Client: The target is cold shock-like protein CspD: MDIGIVKWFNNVKGFGFITSDVCEGDIFAHFSEIQAEGYRSLKVGQKVQFELVQGERGASASNITPISEKTL

The starting antibody Fv, numbered sequentially along each chain, is: VH: QVQLVQSGAEVKKPGASVKVSCKASGYISEFDVIHWVRQAPGQGLEWMGRILLLNGFAKYAPRLQDRVTMTRDTSTSTVYMELSSLRSEDTAVYYCARSDIIWGTWFNVWGQGTTVTVSS VL: DVVMTQSPLSLPVTLGQPASISCKSSQSLAYFGGNNFLNWFQQRPGQSPRRLIYKASNRASGVPDRFSGSGSGTDFTLKISRVEAEDVGVYYCMQTLYLPFTFGQGTRLEIK

Folding the sequences together gives this model.
Amino acid sequence: MDIGIVKWFNNVKGFGFITSDVCEGDIFAHFSEIQAEGYRSLKVGQKVQFELVQGERGASASNITPISEKTL
Amino acid sequence: QVQLVQSGAEVKKPGASVKVSCKASGYISEFDVIHWVRQAPGQGLEWMGRILLLNGFAKYAPRLQDRVTMTRDTSTSTVYMELSSLRSEDTAVYYCARSDIIWGTWFNVWGQGTTVTVSS
Amino acid sequence: DVVMTQSPLSLPVTLGQPASISCKSSQSLAYFGGNNFLNWFQQRPGQSPRRLIYKASNRASGVPDRFSGSGSGTDFTLKISRVEAEDVGVYYCMQTLYLPFTFGQGTRLEIK
């Protein structure tokens, strides 16, 4: 599991990107990979855990789990 | 601007361990990543791994993962790289380098290097 | 691991003349959105490496415009339009798309 920061996420289109130290490129995030009950969305600056999936055109995140709650 | 200052040269015997420090001065955030890169005499550069300052999570090059450990001390803005079971081929200059995952500026600051010599 | 292969490994150049260094990767470094995650570093004698080019063709801050990068996929080139005395050193390409990140062997540039 890796850690990333949500760069942006479009709630209408259901996708966005995560930045992480696993590669210099932005990591694609699709709503179907978000591990949450109810409406699956992410917010700019949200910290997440994810599994990196390398594809032919770039990296994507699977099993995206928000690491968050109250920040301190 | 951020500067990275590394600890001084080390001479070690085979089988020992070495711990090199890399202290950041200036602005540094939890979203910074410190990489370690080494260079054997007359040779090229080898990426060893990196540590994310947010949580201290490190990832290592597979060739070294059994012998390398990276840690951080946030109170002093210092990162450490420890290499164990030293061999003569570990003789190298060890560099730390900074990347920022929010702004995407990778390897933009380098430490001055630390010479580690492993000899019997 | 992605293997990065540079040529030439030794590059003597006459002061004021152009220089060109090739870097080839064993896997494509192309990414969606059009970026290629290939970097060029300069290491002057006795100094730490310095990043010159990122994303194949973008100059890092403070890098003179005589340095340029080009290429995509698996083939990349660093060019110096007019070599200056201060350009002496070793040049490395590096990919930052796949762990472990990897460097080319280096190209030693010397004034002849």
């Amino acid at each position: 599991m890796d850690i990333g920061i949500v760069k942006w996420f479009n709630n209408v289109k259901g996708f966005g990107f995560i930045t992480s130290d696993v590669c210099e490129g932005d990591i694609f995030a699709h709503f179907s990979e978000i591990q949450a009950e109810g409406y699956r969305s992410l917010k700019v600056g949200q910290k997440v855990q994810f599994e990196l999936v390398q594809g032919e055109r770039g990296a994507s995140a699977s099993n995206i789990t928000p690491i968050s709650e109250k920040t301190l | 601007q951020v500067q990275l200052v590394q600890s001084g040269a080390e001479v070690k015997k085979p089988g020992a361990s070495v711990k090199v420090s890399c202290k950041a001065s200036g602005y540094i955030s939890e979203f910074d990543v410190i990489h370690w890169v080494r260079q054997a005499p007359g040779q090229g550069l080898e990426w060893m791994g990196r540590i994310l300052l947010l949580n201290g999570f490190a990832k290592y090059a597979p060739r070294l993962q059994d012998r390398v450990t990276m840690t951080r001390d946030t109170s002093t803005s210092t990162v450490y790289m420890e290499l164990s079971s030293l061999r003569s081929e570990d003789t190298a200059v060890y560099y730390c380098a900074r990347s920022d995952i929010i702004w995407g500026t990778w390897f933009n600051v380098w430490g001055q290097g630390t010479t580690v010599t492993v000899s019997s | 691991d992605v293997v990065m292969t540079q040529s030439p490994l030794s590059l003597p150049v006459t002061l004021g003349q152009p220089a060109s260094i090739s870097c080839k990767s064993s896997q494509s470094l192309a990414y969606f959105g059009g970026n290629n995650f290939l970097n060029w570093f300069q290491q002057r004698p006795g100094q730490s490496p310095r990043r010159l080019i990122y994303k194949a063709s973008n100059r890092a801050s403070g890098v003179p415009d005589r340095f340029s990068g080009s290429g995509s996929g698996t083939d990349f080139t660093l060019k110096i339009s007019r070599v200056e005395a201060e350009d002496v050193g070793v040049y490395y390409c590096m990919q930052t798309l796949y762990l472990p990140f990897t460097f080319g062997q280096g190209t030693r540039l010397e004034i002849k």

Consultant: All structures and binding effects here are computed predictions, untested by experiment.

Client: What does heavy-chain p.Lys59Met with light-chain p.Thr96Phe do?

Consultant: Predicted binding is far weaker. In the starting design, heavy-chain Lys59 forms a salt bridge with target Asp2, and light-chain Thr96 hydrogen-bonds to target Glu24 through both backbone and side chain. Neither replacement offers that side-chain chemistry, but the mutant cannot be placed reliably, so its contacts are unknown.

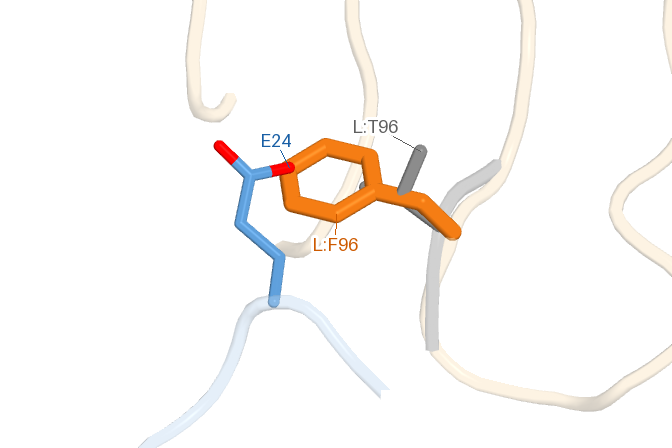
Light-chain p.Thr96Phe is overlaid on the earlier pose near target Glu24, with the old side chain gray, the new one orange and the target blue. Each close-up shows one of several predicted models, with close polar atoms joined by dashes; the discussion ignores those that don't recur across predictions.

Client: And light-chain p.Tyr31Asp/p.Phe37Ile?

Consultant: The modelled interface improves, making this the parent sequence for further mutations. Light-chain Asp31 keeps tyrosine's hydrogen bond to the target Asp26 backbone but loses the one to Ala59 and brings like charges together. Light-chain Ile37 covers target Glu24 and Gly25 as phenylalanine did, while light-chain Asn39 gains a hydrogen bond to that glutamate. Smaller side chains may let this target loop settle better.

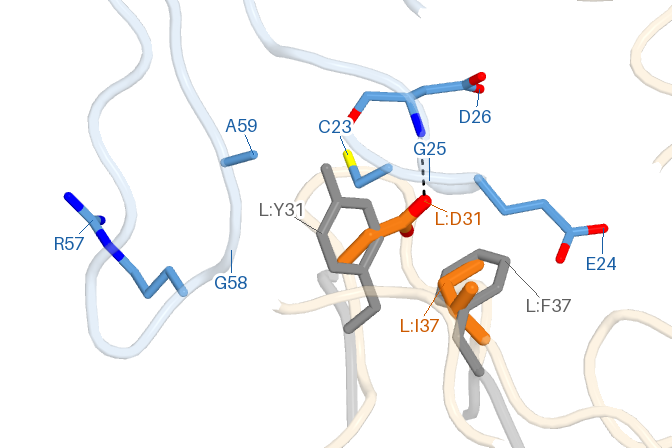
Light-chain p.Tyr31Asp/p.Phe37Ile is shown with target Cys23 to Asp26 and Arg57 to Ala59.

Client: How about heavy-chain p.Ile101Ser with light-chain p.Phe32Tyr/p.Ile37Asn/p.Leu99Met?

Consultant: Predicted binding is weaker. Heavy-chain Ser101 loses contact with target Ser20. Light-chain Tyr32 adds a hydrogen bond to target Arg57 but gives up packing along Gly58 to Ser60. Light-chain Asn37 trades packing for a bond to the target Gly25 backbone, while light-chain Met99 still meets target Val22. The new polar contacts seem not to repay the lost packing.

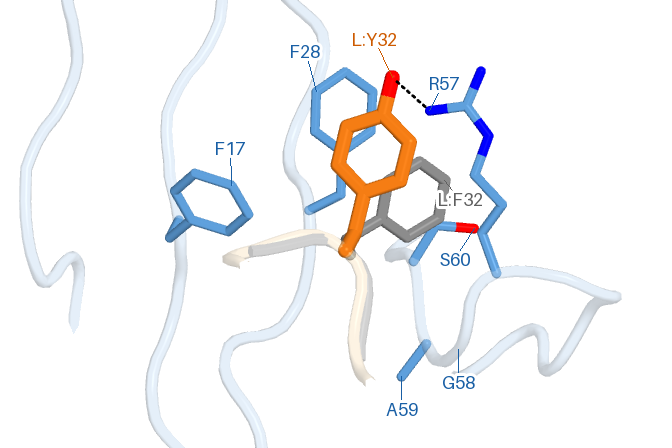
Light-chain p.Phe32Tyr appears with target Phe17, Phe28 and Arg57 to Ser60.

Client: What about heavy-chain p.Phe31Leu/p.Phe57Asn/p.Ser99Val with light-chain p.Gly33Ser?

Consultant: This mutant has stronger predicted binding and becomes the parent sequence. Where glycine only grazed target Phe17, light-chain Ser33 hydrogen-bonds to target Asp26. Light-chain Tyr98 also gains a bond to the target Gly58 backbone. Heavy-chain Leu31 loses most of phenylalanine's contact with target Ile5 and Lys47, and heavy-chain positions 57 and 99 contribute little direct contact before or after. The serine is a plausible contributor, but its effect is not isolated.

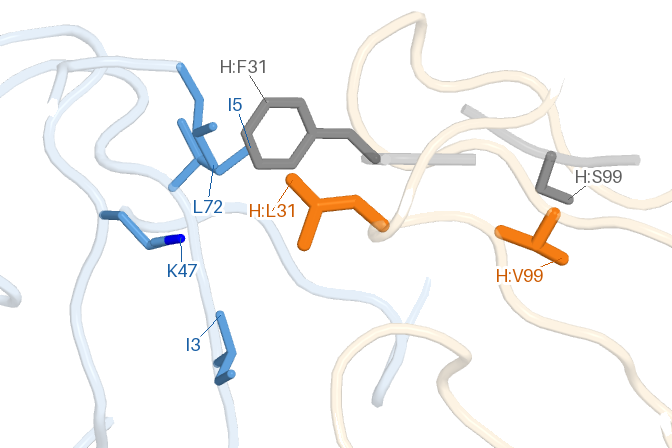
Heavy-chain p.Phe31Leu/p.Ser99Val is drawn with target Ile3, Ile5, Lys47 and Leu72.

Client: What happens with light-chain p.Thr96His?

Consultant: The modelled interface deteriorates sharply. No dependable binding arrangement emerges. Threonine's small hydroxyl-bearing side chain bonds to target Glu24, and a ring probably cannot reproduce that fit.

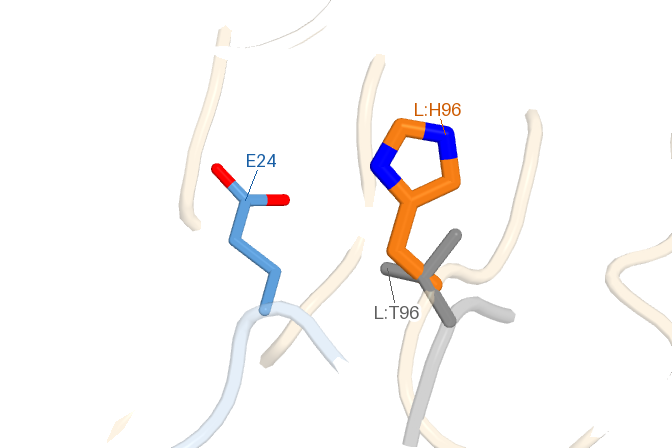
Light-chain p.Thr96His is shown beside target Glu24.

Client: And heavy-chain p.Ile102Phe with light-chain p.Ser33Ile?

Consultant: Binding is predicted to be weaker. Light-chain Ile33 rests against target Phe17 but cannot supply serine's hydrogen bond to target Asp26, and light-chain Tyr98 loses its bonds to the target backbone. Heavy-chain position 102 only brushes target Ile5 either way, so the lost hydrogen bonds are the likelier cause.

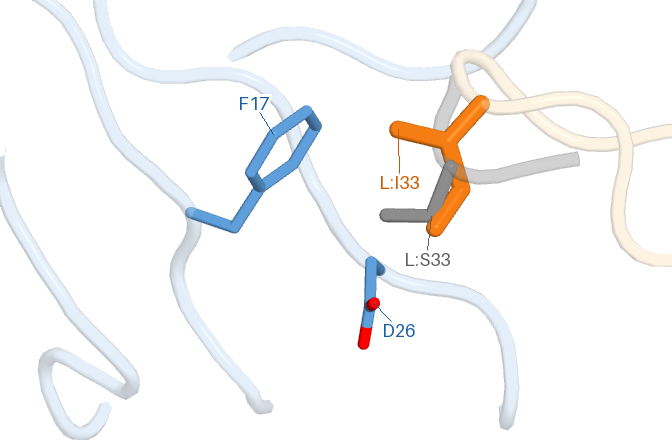
Light-chain p.Ser33Ile appears with target Phe17 and Asp26.

Client: How does heavy-chain p.Val33His with light-chain p.Phe32Gln fare?

Consultant: Predicted binding is much weaker. Heavy-chain His33 adds a hydrogen bond to target Asp21, and light-chain Gln32 bonds to the backbone of target Arg57 and Ala59. However, phenylalanine's packing along target Gly58 to Ser60 disappears, as does light-chain Tyr98's hold on target Gly55 and Gly58. A broad nonpolar ring may suit this patch better, though the histidine could also be costly.

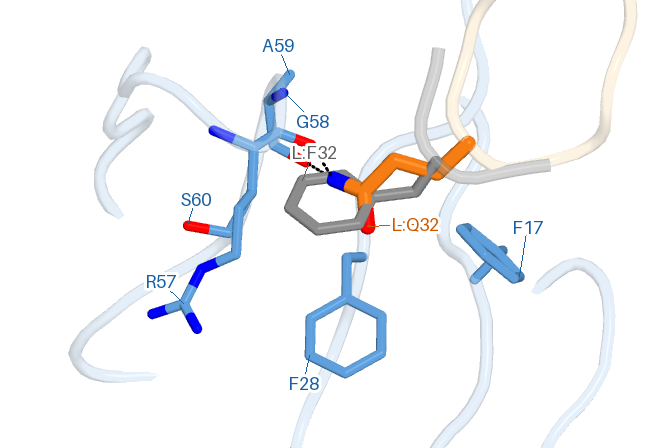
Light-chain p.Phe32Gln is drawn with target Phe17, Phe28 and Arg57 to Ser60.

Client: What of heavy-chain p.Leu54Trp/p.Asn55Met/p.Trp106Lys with light-chain p.Leu97Gln?

Consultant: The modelled interface deteriorates greatly. Heavy-chain Trp106 spans target Asp21, Cys23 and Glu24, whereas lysine reaches only the glutamate. Heavy-chain Trp54 extends from target Ile3 to Gln49 and Ile67, and heavy-chain Met55 makes no lasting contact. Light-chain Gln97 gains hydrogen bonds to target Gly25 and Gln54, but light-chain Tyr98 loses its bonds to the target backbone. Removing tryptophan's cover from the acidic loop may outweigh the gains.

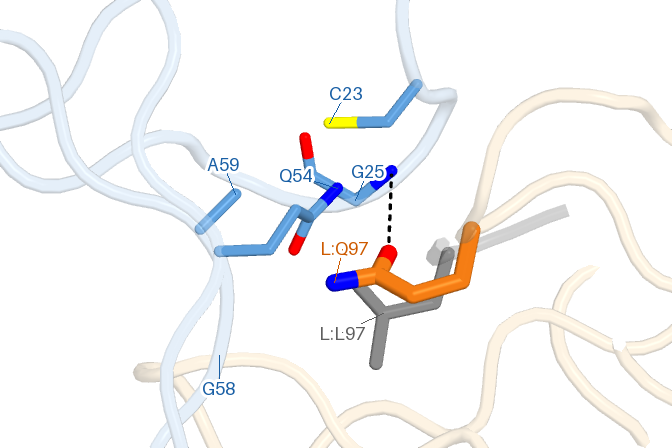
Light-chain p.Leu97Gln is shown with target Cys23, Gly25, Gln54, Gly58 and Ala59.

Client: And light-chain p.Ser33Asp/p.Asn35Ser?

Consultant: Weaker binding is predicted. Light-chain Asp33 replaces a hydrogen bond to target Asp26 with a nearby negative charge, which probably repels it. Light-chain position 35 loses only a glancing contact with the same residue.

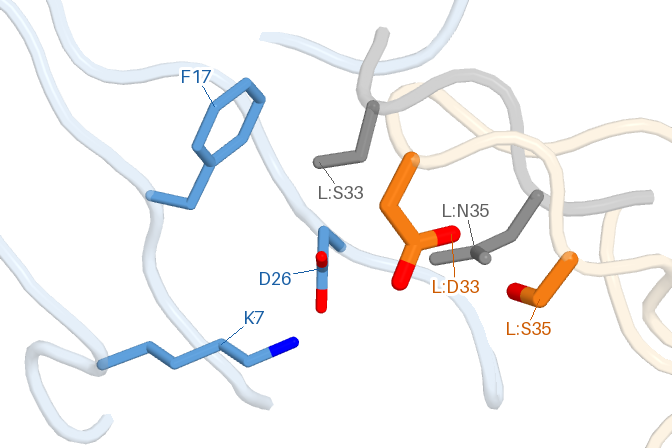
Light-chain p.Ser33Asp/p.Asn35Ser appears with target Lys7, Phe17 and Asp26.

Client: What comes of heavy-chain p.Leu52Gln with light-chain p.Asn39Thr/p.Thr96Val/p.Tyr98Arg?

Consultant: The modelled interface deteriorates. Target Glu24 loses side-chain hydrogen bonds from light-chain positions 39 and 96 and its salt bridge with light-chain Arg51, although valine keeps the backbone bond. Heavy-chain Gln52 shifts from target Ile3 to Asp21, and light-chain Arg98 bonds to target Gln54 and Gly55 but lets go of Gly58. Leaving the glutamate short of polar partners is a likely cost.

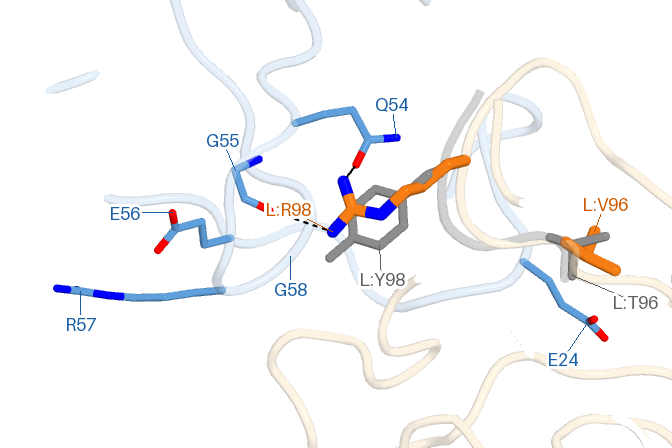
Light-chain p.Thr96Val/p.Tyr98Arg is drawn with target Glu24 and Gln54 to Gly58.

Client: How about light-chain p.Asp31Glu/p.Leu99Tyr?

Consultant: Predicted binding is weaker. Light-chain Glu31 makes the same contacts as aspartate, but light-chain Tyr99 loses leucine's backbone hydrogen bond to target Gln54, and its neighbour Tyr98 loses one to target Gly55. The bulkier ring may unsettle CDR-L3.

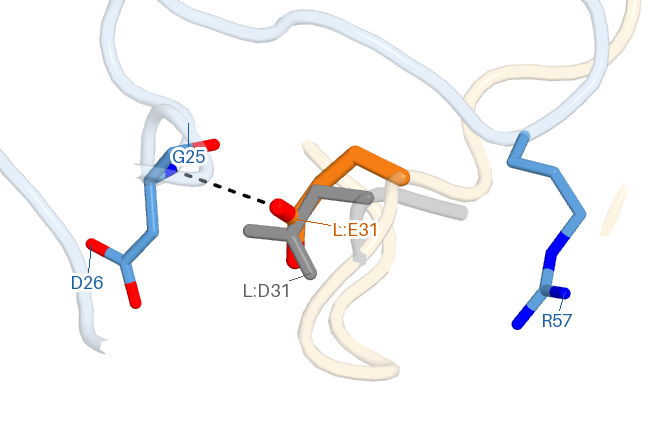
Light-chain p.Asp31Glu is shown with target Gly25, Asp26 and Arg57.

Client: And heavy-chain p.Trp103Arg with light-chain p.Leu97Tyr?

Consultant: The modelled interface improves, and both mutations join the parent sequence. Light-chain Leu97 only skimmed the target, whereas tyrosine lies against target Cys23, Gly25, Gly58 and Ala59 and hydrogen-bonds to the Ala59 backbone. Bridging these two stretches plausibly helps. Heavy-chain position 103 has no persistent target contact in either form, though an indirect effect remains possible.

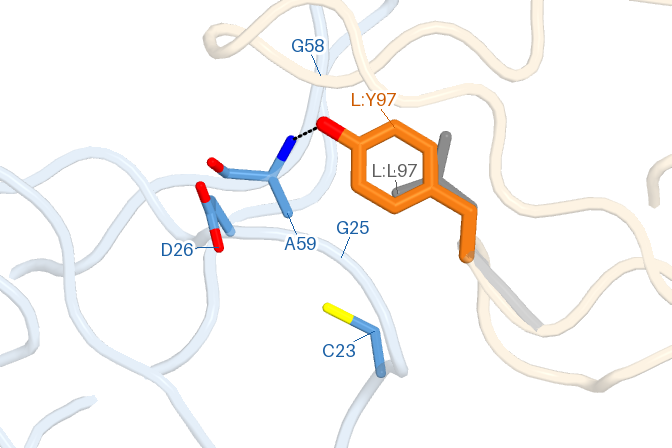
Light-chain p.Leu97Tyr appears with target Cys23, Gly25, Asp26, Gly58 and Ala59.

Client: What does light-chain p.Thr96Trp do?

Consultant: It makes predicted binding far weaker. The backbone bond to target Glu24 survives, but the side-chain bond goes, and light-chain Phe101 loses contact with target Cys23. As with histidine, this suggests a site suited to a small hydroxyl-bearing residue.

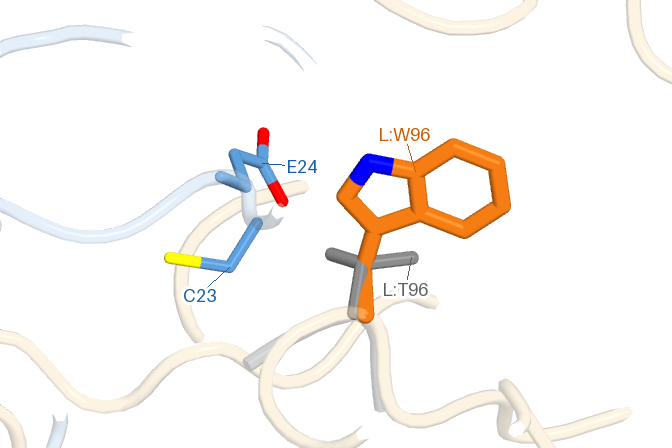
Light-chain p.Thr96Trp is drawn with target Cys23 and Glu24.

Client: What about heavy-chain p.Ile101Asp with light-chain p.Asp31Asn?

Consultant: Here the modelled interface deteriorates severely. Heavy-chain Asp101 gains a hydrogen bond to the target Ser20 backbone but puts an acid against target Asp21, where isoleucine sat. Light-chain Asn31 removes a like-charge pairing yet loses the bond to the target Asp26 backbone, and packing around target Gly25 loosens. Either mutation could be responsible.

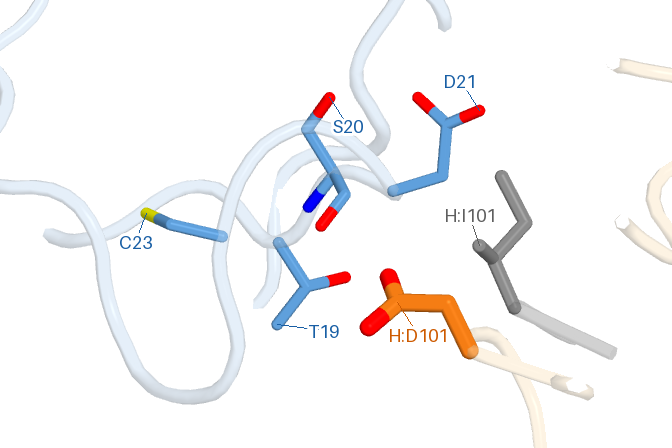
Heavy-chain p.Ile101Asp is shown with target Thr19, Ser20, Asp21 and Cys23.

Client: And heavy-chain p.Glu30Phe?

Consultant: Predicted binding is essentially unchanged, so the parent sequence keeps glutamate. Neither side chain engages the target consistently in this comparison, which probably explains the tolerance.

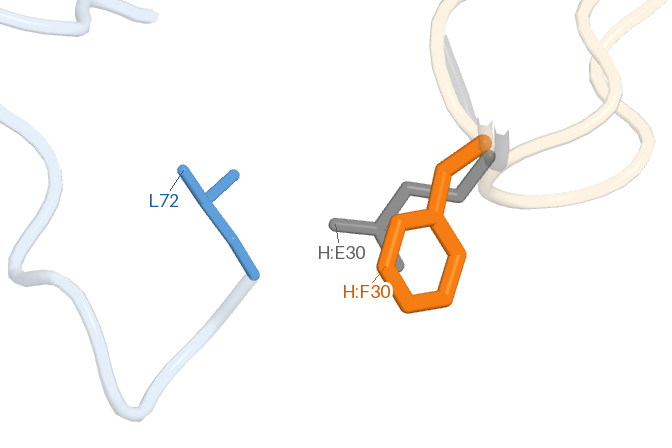
Heavy-chain p.Glu30Phe appears with target Leu72.

Client: How does heavy-chain p.Val33Ser fare?

Consultant: Predicted binding is stronger, and the mutation is kept. Serine retains valine's contact with target Asp21 and adds a hydrogen bond, suggesting that a small donor suits this carboxylate. Packing also appears between heavy-chain Leu31 and target Ile5, heavy-chain Ile101 and target Ser20, and light-chain Leu99 and target Val22.

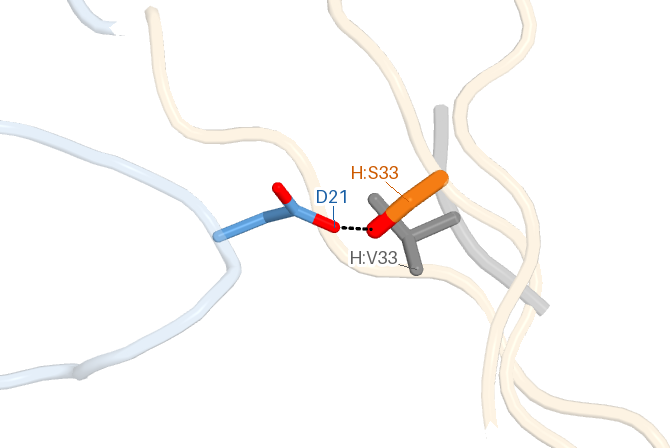
Heavy-chain p.Val33Ser is drawn beside target Asp21.

Client: Which design is best overall?

Consultant: That mutant, whose predicted binding is far stronger than the starting design's. It carries heavy-chain p.Phe31Leu/p.Val33Ser/p.Phe57Asn/p.Ser99Val/p.Trp103Arg and light-chain p.Tyr31Asp/p.Gly33Ser/p.Phe37Ile/p.Leu97Tyr, and its interface is modelled with confidence.

Its sequence is: VH: QVQLVQSGAEVKKPGASVKVSCKASGYISELDSIHWVRQAPGQGLEWMGRILLLNGNAKYAPRLQDRVTMTRDTSTSTVYMELSSLRSEDTAVYYCARVDIIRGTWFNVWGQGTTVTVSS VL: DVVMTQSPLSLPVTLGQPASISCKSSQSLADFSGNNILNWFQQRPGQSPRRLIYKASNRASGVPDRFSGSGSGTDFTLKISRVEAEDVGVYYCMQTYYLPFTFGQGTRLEIK

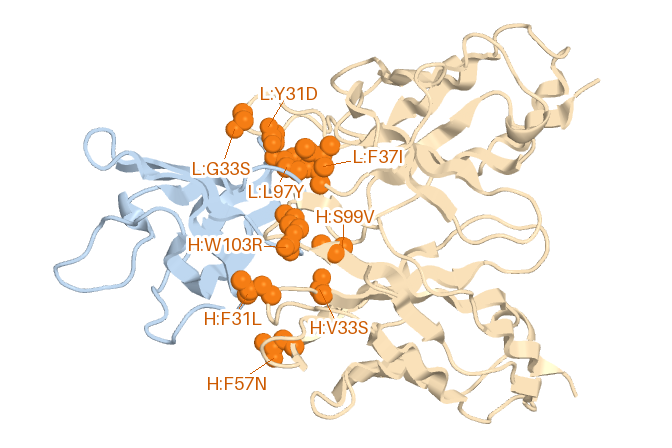
The whole final complex shows the target in pale blue and the binder in pale orange, with side chains that differ from the start as orange spheres.

Client: So what does this target want from a binder?

Consultant: The predictions favor compact hydrogen-bond donors around the target's acidic loop: heavy-chain Ser33 for target Asp21, light-chain Thr96 and Asn39 for target Glu24, and light-chain Ser33 for target Asp26. Heavy-chain Arg50 and Lys59 and light-chain Arg51 add salt bridges to target Asp21, Asp2 and Glu24, respectively. Light-chain Asp31 holds the loop's backbone despite its charge.

They also favor aromatic cover: heavy-chain Trp106 on that loop, light-chain Phe32 against target Phe17 and Phe28, and light-chain Tyr97 and Tyr98 around target Gly58. Aliphatic residues fill in, with heavy-chain Leu52 and Leu54 on target Ile3, heavy-chain Ile101 on target Asp21 and light-chain Ile37 on target Gly25.

The predictions argue against rings at light-chain 96, acids at light-chain 33 or heavy-chain 101, and trading broad packing for extra polar contacts. The preferences at light-chain 96 and heavy-chain 33 rest on single mutations; the others are inferred from combined mutations or modelled contacts and are less certain.